How does a small protein grip a patch of greasy side chains with charges along its rim? That is the problem posed by our target, a bacterial response regulatory domain-containing protein. Every structure and binding effect here is a computational prediction, with nothing measured at the bench.

Here is the target: MVLADDQQDIREFIGFALERAGYEVATAAEGAQALALLSSRPADLLITDLFMLGQQGFETIARCKAKFPETKIIVISAGNVPGMPHDFLAAVELLGVAATLRKPFDEDTLLATVRKVLSPG

And here is our starting minibinder: SNAELNKLRKRIENSDIPSPEMKRMLMNLVDFIEKWMKENGEDDPIAKAMIKVLTIFYEAFAQ

Structure prediction before any mutation:
Amino acid sequence: MVLADDQQDIREFIGFALERAGYEVATAAEGAQALALLSSRPADLLITDLFMLGQQGFETIARCKAKFPETKIIVISAGNVPGMPHDFLAAVELLGVAATLRKPFDEDTLLATVRKVLSPG
Amino acid sequence: SNAELNKLRKRIENSDIPSPEMKRMLMNLVDFIEKWMKENGEDDPIAKAMIKVLTIFYEAFAQ
């Protein structure tokens, strides 16, 4: 799977948790790197931050949906962005993502969401 | 559609959004969606979804 987040601590937490659970994880600090990773090695899952480098999360989601329609997308985001309504993650689901996660979240919540998204059917 | 996006652009430009950084982000997203529609068509489902998301974000920031 590909993990895209511009915050190093978040990338390390998520990457470690997923690798411990047996997933192969490639990480990217920005959207262009994430899309390049998907181009070279198609993945079942993209986990991306919504506000990575401003609006890059939106661009990454749109390009992933267009170029890699079989790659599922989990969007993570801070739940308390100044000026942003609490339910903005529900609006993001309109982009056709498989799930959303509000920061902060624990390892169990992360793994349960990933298992649900990757389950057959 | 281009018409929906242009209407939303004018609303954002004329808004009293308190955060200049957030207003700038919304305007950058408008420009991206416009470019996306030129490349993929006005009826592209991803473009339609992005316009809906942008509308919800604008309404939230404009209070």

The binder's second and third helices lie across the target's F51, F58, F88 and L95, with its charged E59 and R63 to one side. Replacements are always in the binder.

## Mutant 1: M25W

Versus the starting design, M25W is probably the stronger binder, and we keep it. Methionine touches the target's F51. Tryptophan also reaches its F58 and G54, hydrogen-bonding to the G54 backbone. A broad ring with an NH donor seems to outweigh the contact that binder F57 loses with target F51.

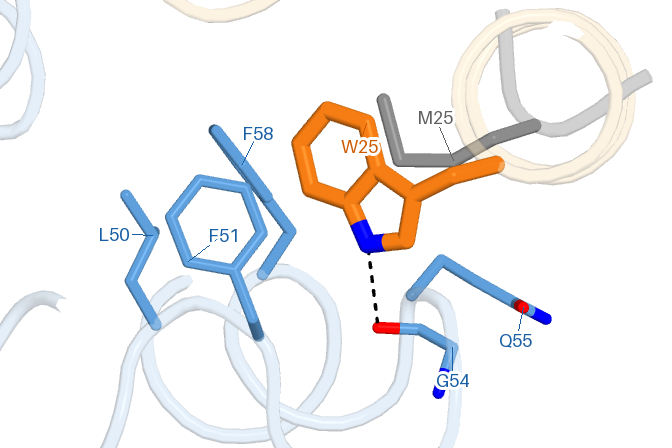
M25W beside target F51, G54 and F58, with the old side chain gray, the new orange and the target blue. Each close-up shows one of several predicted models, with close polar atoms joined by dashes; only those that persist from model to model count as bonds in the text.

## Mutant 2: F32R, W36L

With F32R and W36L, the complex is predicted to hold far less tightly than the best design so far. The original rings cover the target's E59, A62, R63 and A66. No reliable arrangement emerges for the mutant, so lost aromatic packing is only a likely explanation.

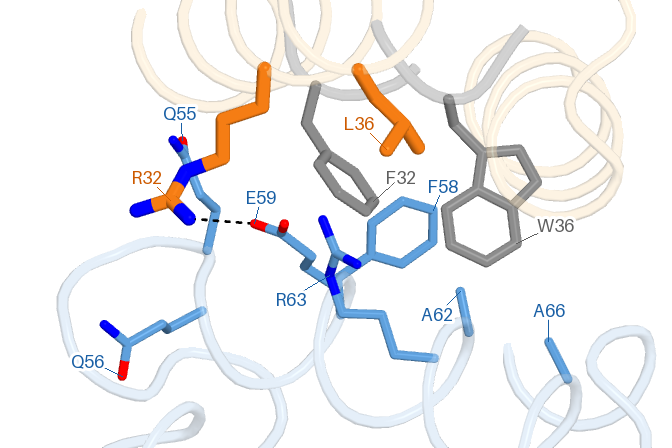
F32R and W36L near target E59, A62, R63 and A66.

## Mutant 3: M22S, K52Y

In the model, M22S and K52Y render the binder much less sticky. Beforehand, M22 grazes target V81 and K52 rests on target L94. The mutant cannot be placed with confidence, and those modest contacts don't explain why.

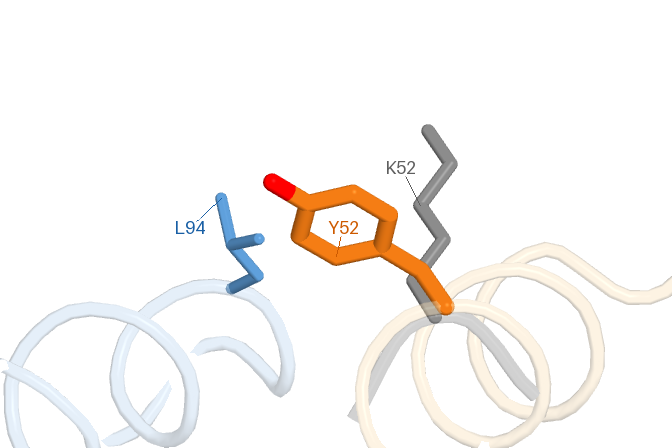
K52Y beside target L94.

## Mutant 4: L29Y, I46K

The computed call for L29Y with I46K is a large loss. L29 normally meets target F58, and I46 the target's A62, K65 and A66. Tyrosine may crowd the interface and lysine may repel K65, but we have no dependable structure to check.

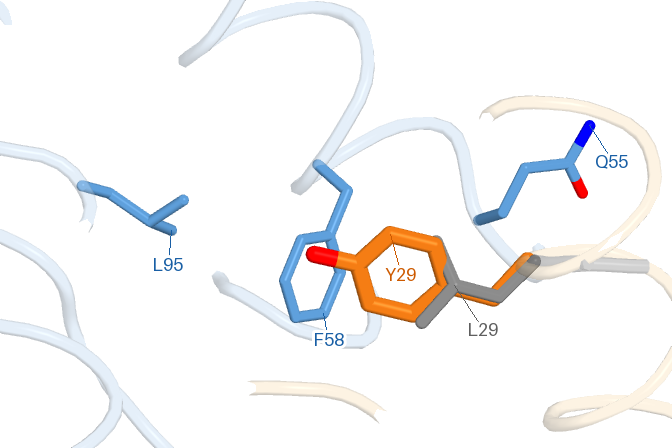
L29Y laid onto the earlier design's pose, near target Q55, F58 and L95.

## Mutant 5: F32L, F57L

It seems that F32L and F57L together are highly unfavorable to predicted binding. F32 lies against target E59 and A62, and F57 against target L50, F58, P85 and F88. The new contacts are uncertain; perhaps two leucines fill these spaces poorly.

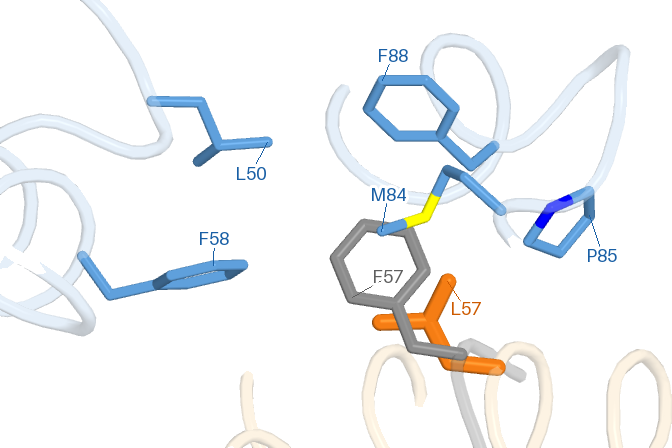
F57L among target L50, F58, P85 and F88.

## Mutant 6: E39D, A60V

Against the best design so far, the mutant with E39D and A60V is probably much the weaker binder, and its position is unresolved. E39 forms a salt bridge with target R63, which the shorter aspartate may struggle to reach. Valine could also disturb A60's contact with target P85.

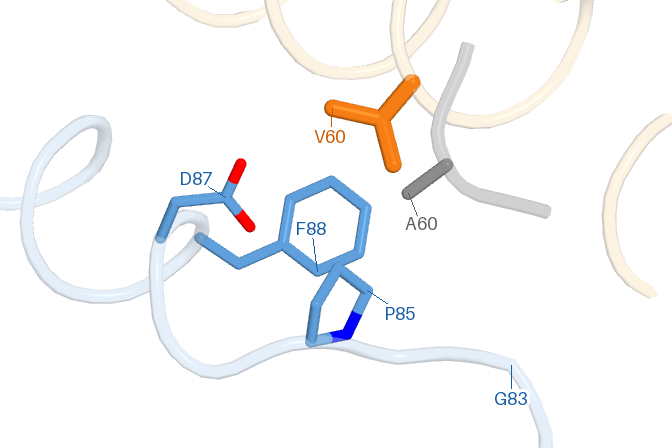
A60V near target P85 and F88.

## Mutant 7: V53L

The V53L complex is expected to bind less tightly. Valine nestles among the target's F58, L94 and L95, while leucine yields no trustworthy placement. Both are hydrophobic, so shape presumably matters here.

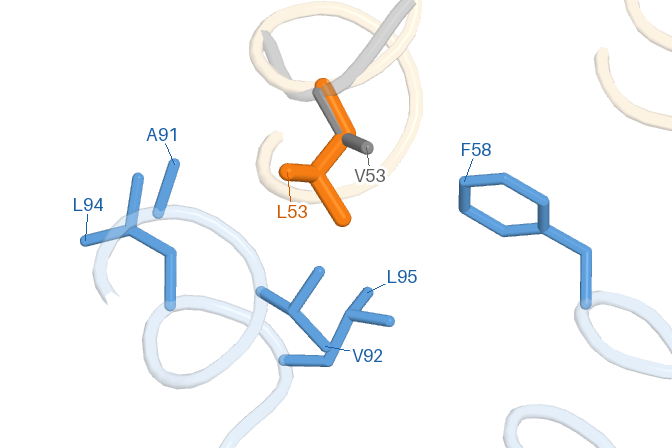
V53L among target F58, L94 and L95.

## Mutant 8: L29V, M50S, F57M, F61A

Together, L29V, M50S, F57M and F61A make the modelled binder stickier than M25W alone, and all four carry forward. V29 stays on target F58, and position 50 shifts there from target A62. M57 retains only target F88, while A61 gives up the target's G83 and M84.

Why would trimming help? Possibly it lets neighbors settle in: binder M22, W25 and F32 gain target F88, L50 and F58, respectively.

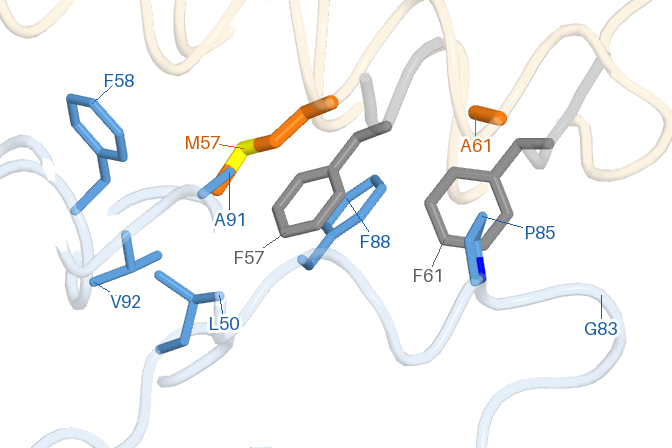
F57M and F61A near target F58, P85 and F88.

## Mutant 9: W36F, I46V

For W36F with I46V, the predicted call is a gain, so both stay. F36 keeps target R63 and A66 but releases A62; V46 preserves isoleucine's contacts. Binder F32 now reaches target R63, and binder M57 target F58, again suggesting a closer fit.

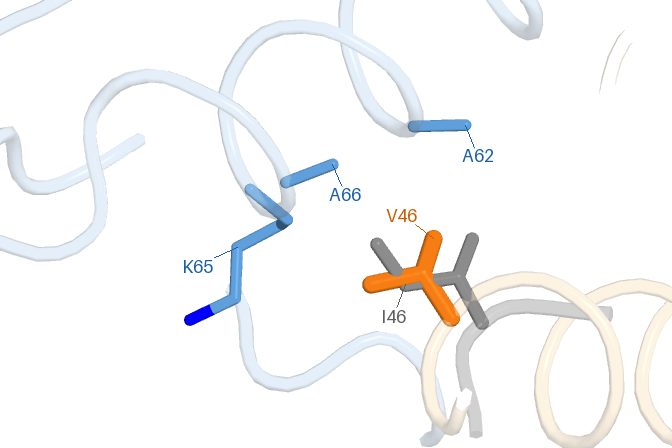
I46V against target A62, K65 and A66.

## Mutant 10: F36Y, E39A, V46N, A60M

Placed in the best design so far, F36Y, E39A, V46N and A60M appear very unfavorable to computed binding, leaving no convincing complex. Alanine cannot keep the salt bridge to target R63, and positions 36 and 46, both on target A66, become more polar. Either could hurt, as could enlarging A60, which only brushes target F88.

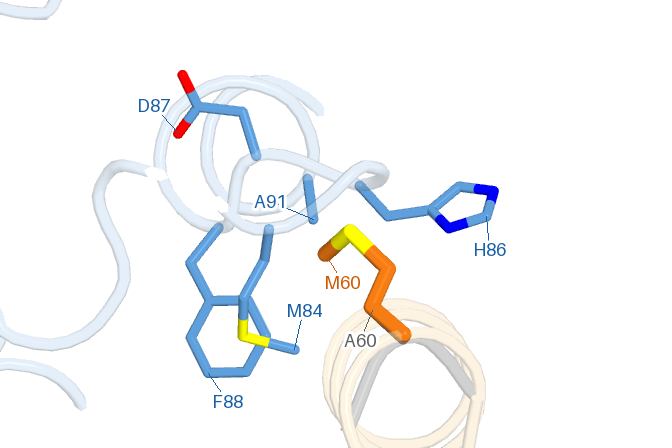
A60M laid onto the earlier design's pose, near target M84, D87 and F88.

## Mutant 11: V29I, V46A

With V29I and V46A, we probably have a weaker binder than the best design so far. Isoleucine still meets target F58, but binder W25 loses that contact. Alanine leaves target K65 and scarcely reaches A62 and A66, so it may be too small.

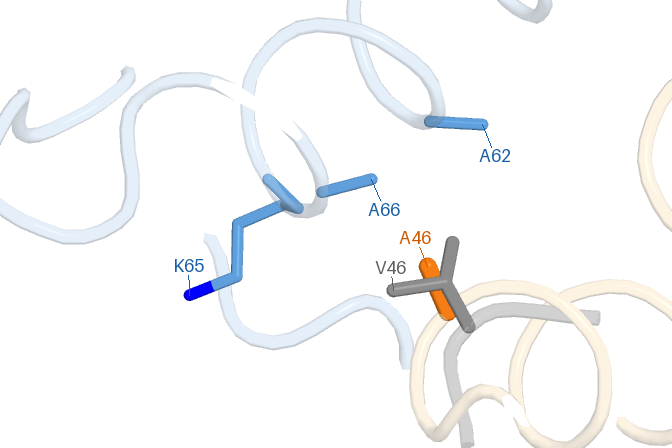
V46A opposite target A62, K65 and A66.

## Mutant 12: A3L, K35R

The complex carrying A3L and K35R is predicted to bind more tightly, and we keep both. Position 3 makes no lasting target contact either way. K35 sits near the target's like-charged R63, whereas arginine forms a salt bridge with target E59. That is the likelier cause, though it isn't tested alone.

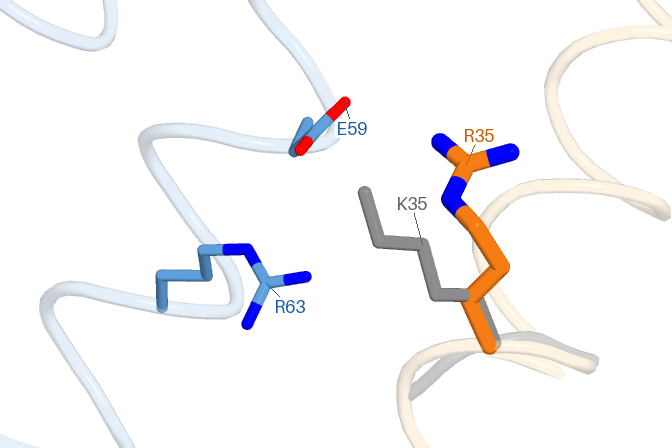
K35R beside target E59 and R63.

## Mutant 13: N28G, M37I, D44H, Y58F

In the prediction, N28G, M37I, D44H and Y58F leave the binder stickier, and all are retained. Glycine mostly relinquishes target Q55, while histidine finds a new contact with target A66. Binder positions 37 and 58 have no steady partner before or after.

Elsewhere, binder S19 gains a hydrogen bond to the target's P82 backbone, while target R63 loses binder F36 and lies near the like-charged R35. These mixed changes single out no one replacement.

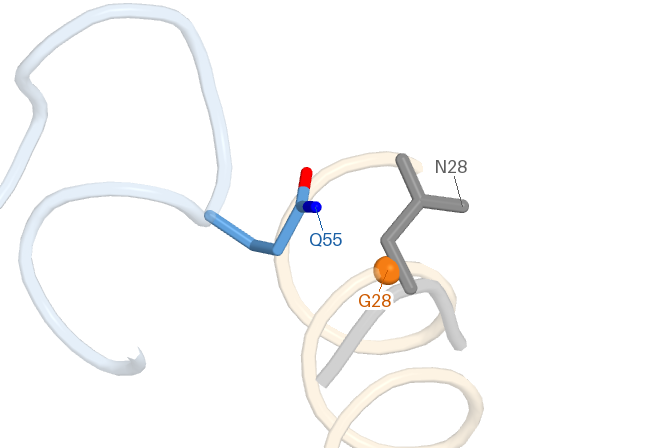
N28G beside target Q55.

## Mutant 14: S50T, A60L

The computed call for S50T with A60L is essentially no change, so neither is kept. Threonine touches target F58 as serine does, and position 60 trades target P85 for F88. Binder S19 loses its hydrogen bond and binder M22 loses target F51, perhaps offsetting any added packing.

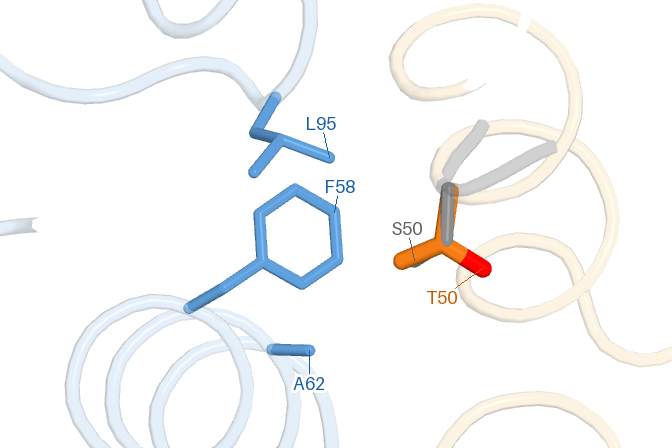
S50T near target F58, A62 and L95.

## Mutant 15: M22A, V29F, A49V, A61R

M22A, V29F, A49V and A61R seem strongly unfavorable to modelled binding. V49 improves contact with target L94 and L95, and R61 with target P85, but position 22 loses target F51 and F88. F29 stays on target F58 while binder W25 and M57 come off it, and W25 swaps target L50 for M84. The larger ring may be displacing its neighbors.

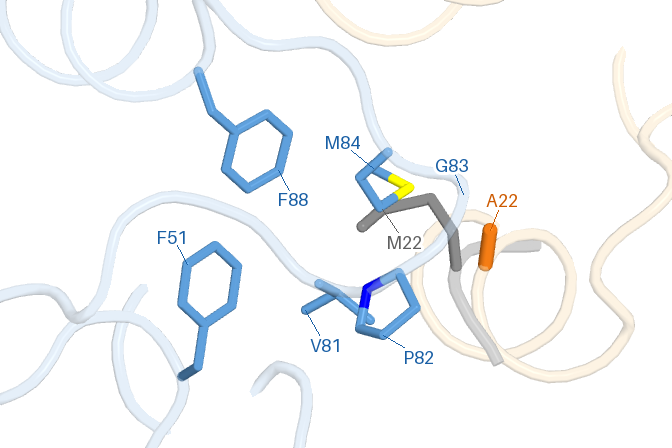
M22A near target F51, M84 and F88.

## Mutant 16: M22R, F32H, F36Y, K52R

Versus the best design so far, M22R, F32H, F36Y and K52R probably give a far weaker binder, with no credible docking. Beforehand, M22 and F32 cover target surface that includes F51, F58 and F88; F36 meets target A66, and K52 skims target L94. Charge and polarity plausibly suit those greasy contacts poorly.

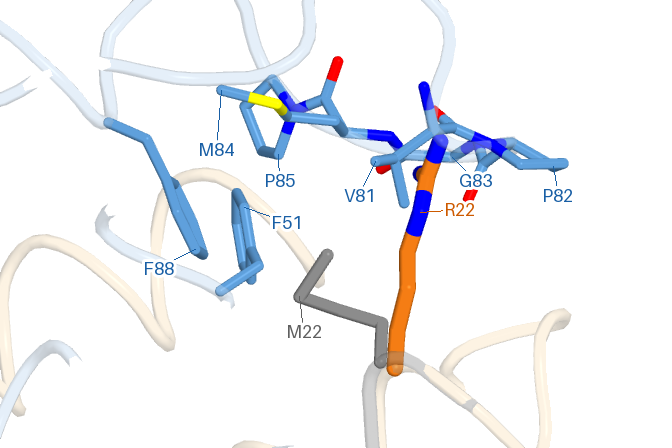
M22R laid onto the earlier design's pose, near target F51, M84 and F88.

## What this target wants

The best design overall is mutant 13, which accumulates the replacements of mutants 1, 8, 9, 12 and 13 and is predicted to bind far better than the start.

Here is its sequence: SNLELNKLRKRIENSDIPSPEMKRWLMGVVDFIERFIKENGEDHPVAKASIKVLTIMFEAAAQ

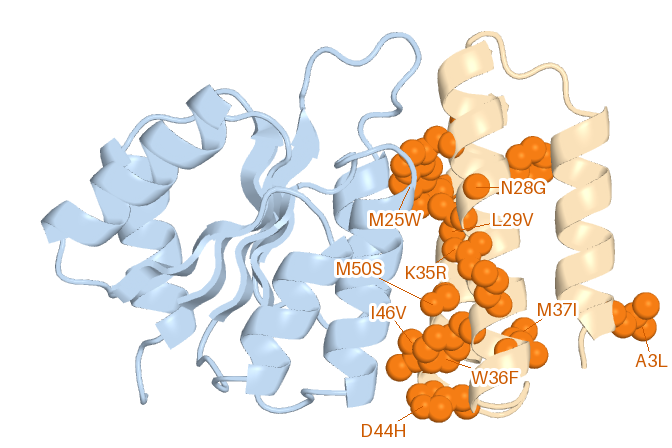
The final complex, with the target pale blue, the binder pale orange and side chains that differ from the start as orange spheres.

The predictions favor tryptophan at binder position 25, spanning the target's F51, F58 and F88 and hydrogen-bonding to its G54 backbone. Around it they favor flexible methionines at 22 and 57, phenylalanines at 32 and 36, compact valines at 29, 46 and 53, and a small side chain at 50. At the rim, binder R35 and E39 pair with target E59 and R63.

They discourage leucine at 53 and, less certainly because those replacements come in groups, rings at 29, polar side chains at 22, 32 or 46, and shortening E39. The favored binder has a large aromatic anchor, modest hydrophobic neighbors, and complementary charges at the edge.